The target is an unannotated protein from an Actinomycetes bacterium, and the sequence used here may be just one domain of it. Its binding site centers on a strand that a binder can pair with, flanked by helices and loops that offer largely nonpolar surface.

Target sequence: MLNGGIELAIRLLSFPSPVIIACPGHAIAMGVFLLQSCDYRIGVAGNYKYLANEVAIGMTMPHSTIEILRQRITPAALSRAVLLAETFTPENGVETGFVDRVVTTEAELMPVALEFAKSSSALNAAAHSASKNRLRGDVLAAIRAGLTKDIQDWKKLFLTS

The starting design is a 63-residue minibinder with a helix and three strands: DEDDDEDVLLLRDLARRFFGPDSSVRLVEVERTGDRRIVVLELSFPDPDGDSFTIYLILVLDD

The binder's third strand runs along the target's strand, with binder Y56, I58 and V60 making backbone hydrogen bonds to target A22, I20 and P18. The binder's helix lies against the target between G4 and F15, while its first two strands reach target M110 through S121. All structures here are computed, so read every effect on binding as a prediction, not a measurement.

The first variant combines P48K and F53Y. Binder P48 sits in a loop with no lasting hold on the target, and F53, on the third strand, grazes target H26 and I28. Should the pair be adopted, the target is predicted to be held about equally tightly. Neither new side chain finds a steady partner, so the added charge and hydroxyl appear to go unused. The starting design stays.

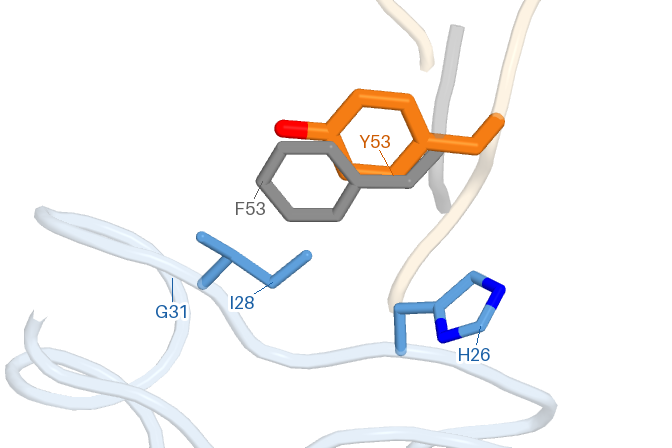
Binder F53Y near target H26, I28 and G31, with the old side chain in gray, the new one in orange and target residues in blue. Throughout, dashed lines are the polar contacts of just the one model drawn; a bond that most other predictions lack is treated as absent in the text.

Next come D1M, F19L, S23A and R37K. Of the four original residues, only F19 in the binder's helix engages the target, at M30. Against the starting design, this variant wins on predicted affinity and becomes the best design so far. L19 rests on target L8, while binder F45 picks up target M30 and G31, and binder F18 reaches target E7. The smaller leucine may let its neighbors settle closer, but no single substitution can be credited. All four carry forward.

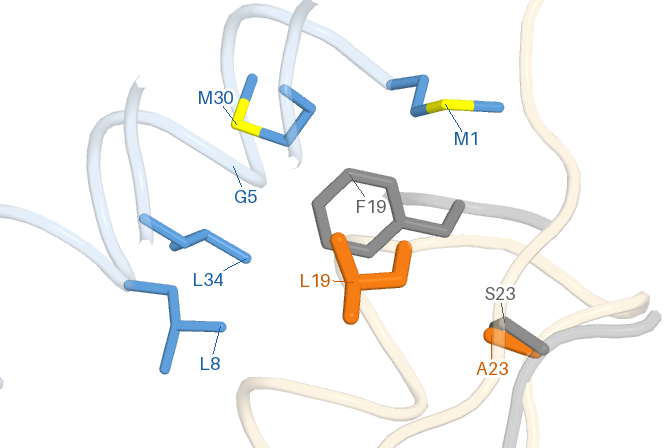
Binder F19L and S23A, with target M1, G5, L8, M30 and L34.

E31Q removes the charge from a first-strand residue that forms a salt bridge with target K118. Scoring against the target places it about level with the best design so far. The glutamine only brushes target L114, which suggests that the bridge contributes little, as is common for ion pairs exposed to water. E31 is retained.

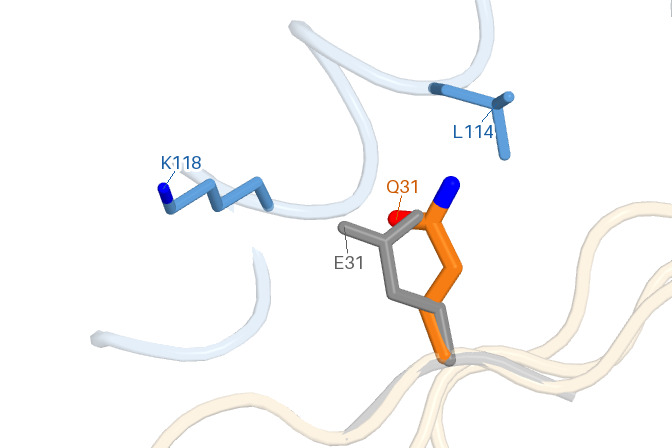
Binder E31Q beside target L114 and K118.

L10G and L11Y alter two helix leucines that lean on target R11, with binder L11 also touching target F15. Should both be adopted, the expected grip on the target stays much the same. Neither new residue keeps a stable contact, and binder D7 and F45 lose some packing, while binder R36 gains a hydrogen bond to target S17. These contacts do not readily explain the tie, and the pair is set aside.

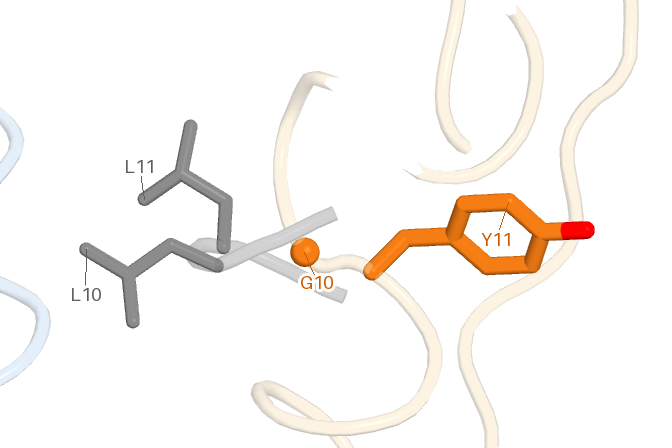
Binder L10G and L11Y, with the old binder laid onto the new pose and no target residue near enough to draw.

Another variant bundles F45L, P48G, F53M and L57P. Binder F45 covers target M30, G31 and L34, and binder P48 skims target I28 and N53. On the third strand, F53 meets target H26 and I28, and L57 meets target L12 and I21. Against the best design so far, the variant ties on computed affinity and is not kept. M53 spreads over target H26, A27, I28 and G31, whereas the other three positions keep faint contact or none. The methionine may offset those losses, though the tie is surprising because proline usually disrupts a strand.

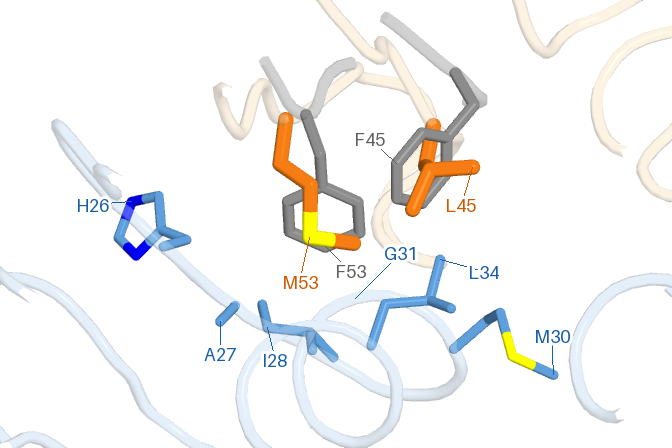
Binder F53M and F45L among target H26, A27, I28, M30, G31 and L34.

Now consider L14Q, F18L, L19F and V60S. In the binder's helix, L14 touches target R11, F18 touches target G4 and E7, and L19 touches target L8. Binder V60 hydrogen-bonds to the backbone of target S17 and P18 and nestles among P18, A117 and S121. Scoring places this variant below the best design so far, and it is dropped. S60 keeps target S17 and S121 but loses P18 and A117, and binder R36 loses its bond to target S121. Q14 makes only glancing contact, L18 lies on target G4 and G5, and F19 returns to target M30. Losing nonpolar bulk at position 60 is one plausible cause.

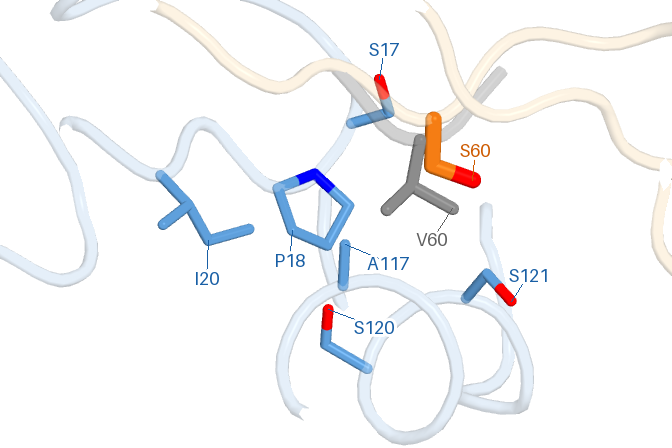
Binder V60S with target S17, P18, I20, A117, S120 and S121.

L19I, Y56R, V60T and L61H arrive together. Binder L19 contacts target L8, Y56 lies over target P24 and M110, V60 sits between target P18, A117 and S121, and L61 meets target F15. Should the set be adopted, the target is expected to be held more weakly, so it is left behind. I19 and H61 have no steady partners, and R56 keeps its backbone bond but leaves target P24. T60, although shaped like valine, loses target P18 and A117. Three polar substitutions probably suit this strand's nonpolar surroundings poorly.

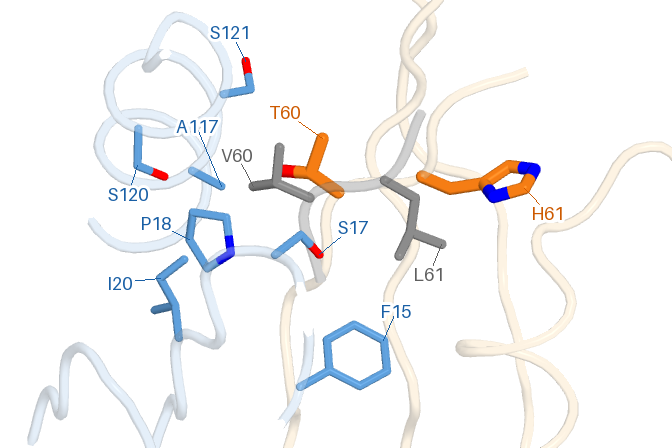
Binder V60T and L61H, with target residues including F15, P18, A117 and S121.

L10Y puts an aromatic ring where a helix leucine rests against target R11. Compared with the best design so far, the variant ties on modeled affinity. The tyrosine hydrogen-bonds to that arginine, binder L14 gains target L8, and binder D7 loses target F15. This looks like an even exchange, and L10 stays.

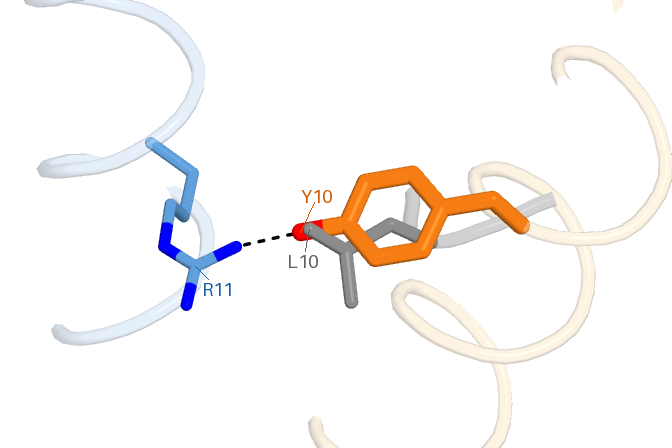
Binder L10Y next to target R11.

The next variant carries D7Y, E31D, F45D and V60L. Binder D7 touches target F15, E31 pairs with target K118, F45 covers target M30, G31 and L34, and V60 occupies its niche by target P18 and A117. Scoring puts the combination below the best design so far, and it is discarded. Y7 still meets target F15, but the shorter D31 hardly reaches the lysine and D45 disengages. L60 touches target P18, S120 and S121, yet loses A117 and the backbone bond to P18. A charge facing a nonpolar patch and an oversized residue at 60 could each be responsible.

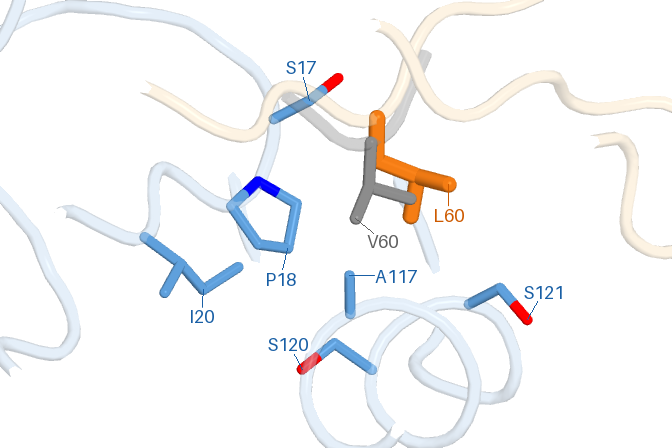
Binder V60L with target S17, P18, I20, A117, S120 and S121.

I58Y enlarges a third-strand residue that pairs with target I20 and presses its side chain against I20, M110 and A113. Should it be adopted, the target is predicted to be held about as tightly as before. Tyrosine keeps those contacts and extends to target L114 and A117, but binder V40 loses target M110. The ring may gain surface at a neighbor's expense, and I58 remains.

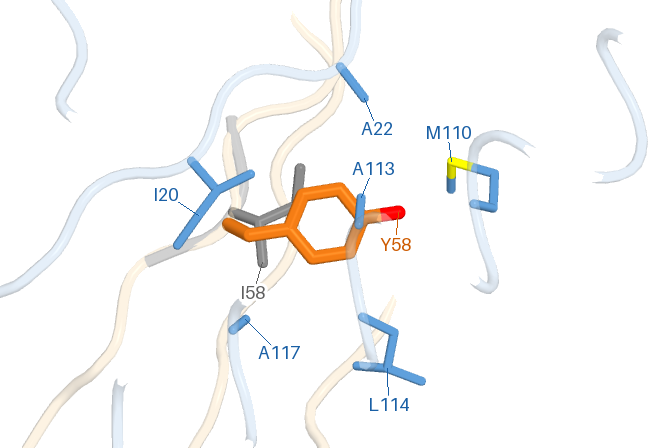
Binder I58Y among target I20, A22, M110, A113, L114 and A117.

F18A and I55L change the helix and the third strand together. Binder F18 lies on target G4 and E7, and I55 on target I21, C23 and L34. Against the best design so far, this variant wins on predicted affinity, and both substitutions carry forward. Binder A18 and L14 now reach target L8, L55 adds target G31, and binder T54 meets target P24, although binder L19 and F45 give up some packing. Alanine may let the helices approach more closely, and leucine may fit its pocket better, but the two effects cannot be separated.

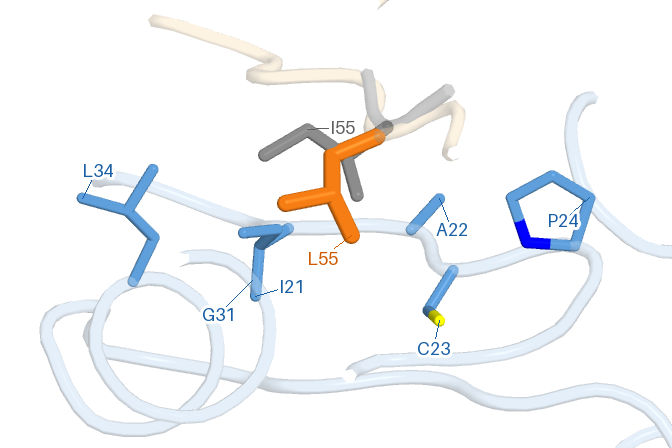
Binder I55L with target I21, A22, C23, P24, G31 and L34.

F53L replaces the third-strand ring that sits against target H26 and I28. Scoring places it above the best design so far, and it is kept. The leucine holds on to target H26, while binder P48 gains target A29. Here the credit belongs to one substitution. A compact nonpolar side chain may let the adjoining loop settle in a way that the bulkier tyrosine and longer methionine, each tried alongside a change to P48, do not.

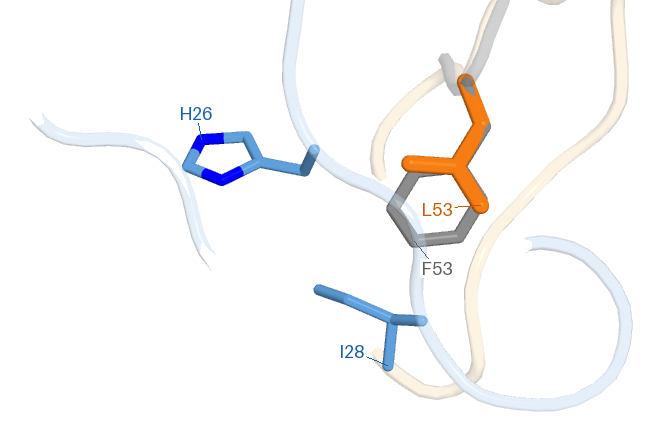
Binder F53L beside target H26 and I28.

R36K alters a second-strand arginine that touches target S121 and hydrogen-bonds to its backbone. Should lysine be adopted, the computed hold on the target is about the same. It keeps the contact without the hydrogen bond, implying that this bond matters little by itself. R36 is retained.

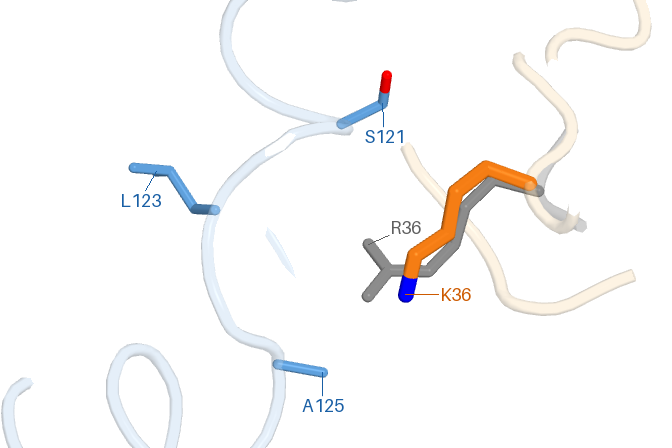
Binder R36K near target S121, L123 and A125.

D7M and T33V follow. In the binder's helix, D7 forms a salt bridge with target R11 and touches target F15, while T33 on the first strand just skims target K118 and S121. Against the best design so far, the variant ties on expected affinity and is set aside. M7 keeps target F15 without the bridge, and V33 remains marginal. Nonpolar contact may make up for the ion pair, or the pair may be worth little.

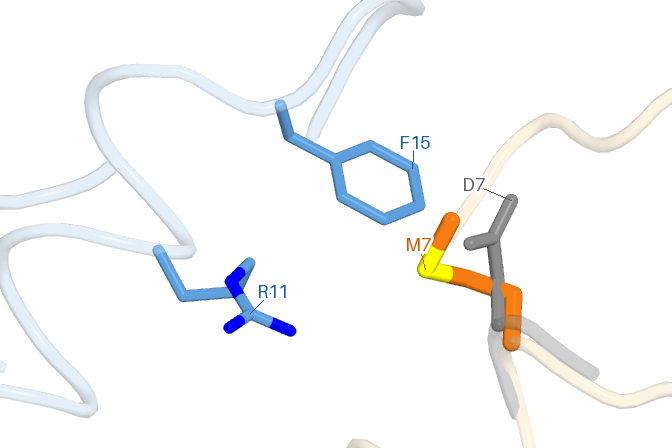
Binder D7M with target R11 and F15.

E6R and L27I change a helix residue and a first-strand residue, neither in regular contact with the target. Scoring leaves the variant level with the best design so far, which stands. The new side chains also stay out of the interface, which probably explains the tie, despite added packing elsewhere against target L8, L12 and F15.

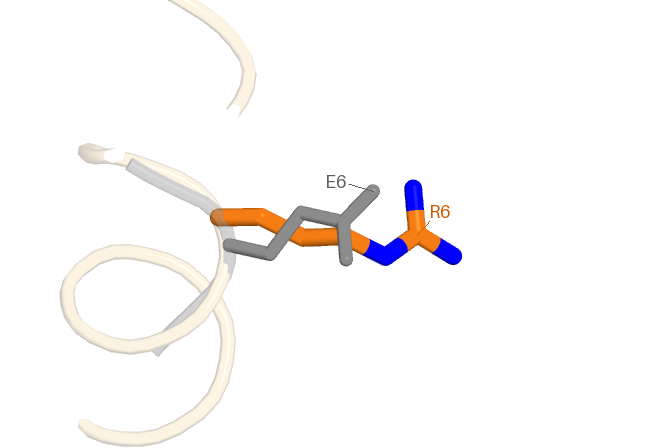
Binder E6R, with no target residue close enough to be shown.

L14F and A18L both enlarge the binder's helix face, where L14 meets target E7, L8 and R11, and A18 meets target G4 and L8. Should they be adopted, the target is predicted to be held more weakly, so neither is kept. L18 adds target E7, but F14 retains only target R11, and binder D7 and I58 lose target F15 and A113, respectively. The combined bulk may wedge the helices out of their close fit.

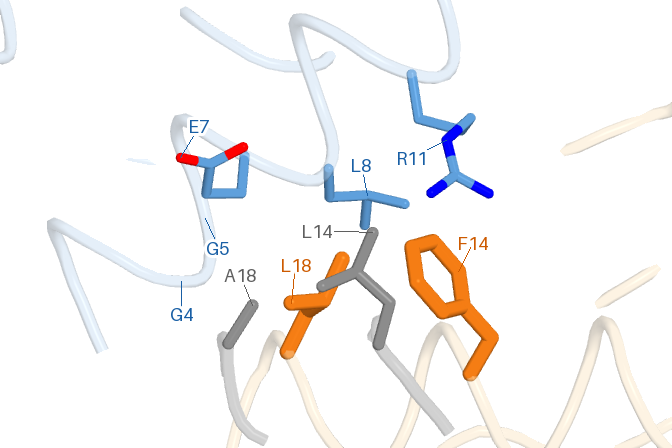
Binder A18L and L14F facing target G4, G5, E7, L8 and R11.

L59F enlarges a third-strand leucine that contacts target V19. Against the best design so far, it ties on modeled affinity. The ring also reaches target L12 and F15, while binder D7 loses target F15 and binder I58 loses target A113. Contact seems to be redistributed more than improved, and L59 stays.

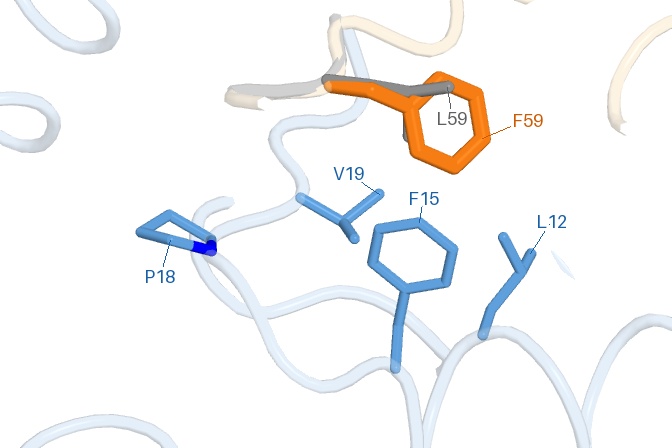
Binder L59F among target L12, F15, P18 and V19.

D13P changes a residue within the binder's helix that has no consistent partner on the target. Scoring places it below the best design so far, and it is dropped. The proline makes no steady contact either, so the interface offers no explanation. The likely cost is to the helix itself, since proline lacks the backbone amide hydrogen that helical bonding needs.

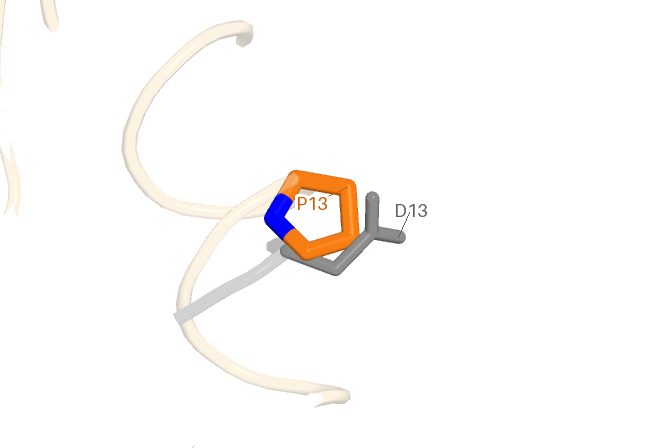
Binder D13P, with no target residue within drawing range.

L14E introduces a charge where the binder's leucine lies across target E7, L8 and R11. Should it be adopted, the target is expected to be held about equally tightly. Glutamate leaves the first two of those residues but forms a salt bridge with the arginine, which may repay the lost packing. L14 is retained.

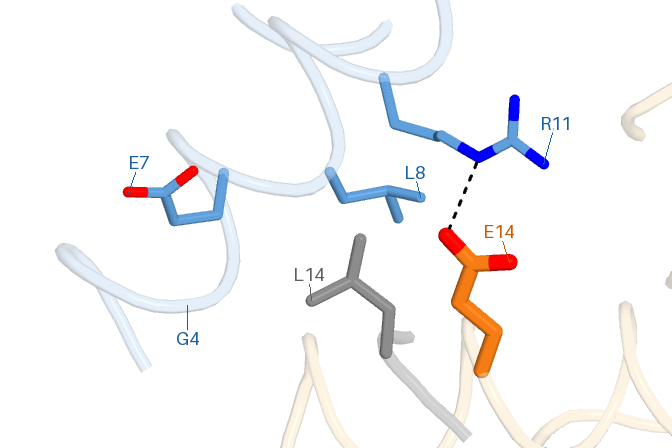
Binder L14E with target G4, E7, L8 and R11.

The best design overall carries D1M, F18A, F19L, S23A, R37K, F53L and I55L. Its predicted binding is far better than that of the starting design, and its interface is modeled with confidence.

Final sequence: MEDDDEDVLLLRDLARRALGPDASVRLVEVERTGDRKIVVLELSFPDPDGDSLTLYLILVLDD

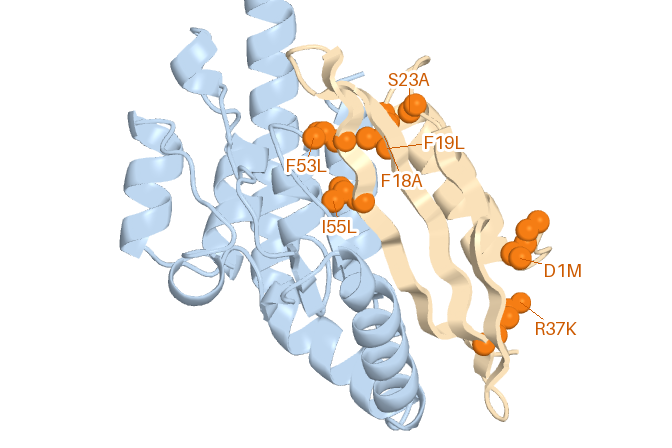
The whole final complex, with the target in pale blue, the binder in pale orange and side chains that differ from the start as orange spheres.

For this target, the predictions favor a binder whose third strand pairs with target A22, I20 and P18 through positions 56, 58 and 60, supported by mostly nonpolar side chains from 55 to 61. Valine is the preferred choice at 60. Every variant with serine, threonine or leucine there loses the backbone bond to target P18 and fares worse, though always in the company of other substitutions. Leucine is favored at binder position 53, the one gain traced to a single change, and leucine at 55 belongs to a favored pair.

On the binder's helix, the predictions favor a compact nonpolar face toward target G4, L8 and R11, with leucine at 14 and alanine at 18, and with leucine alongside at 19. Glutamate is tolerated at 14, where it can pair with target R11. The polar links from binder positions 7, 31 and 36 appear replaceable, and larger rings at 10, 58 or 59 bring no predicted gain. The changes to avoid are proline within the helix, added bulk at 14 and 18 together, several polar substitutions along the pairing strand, and possibly a negative charge at 45.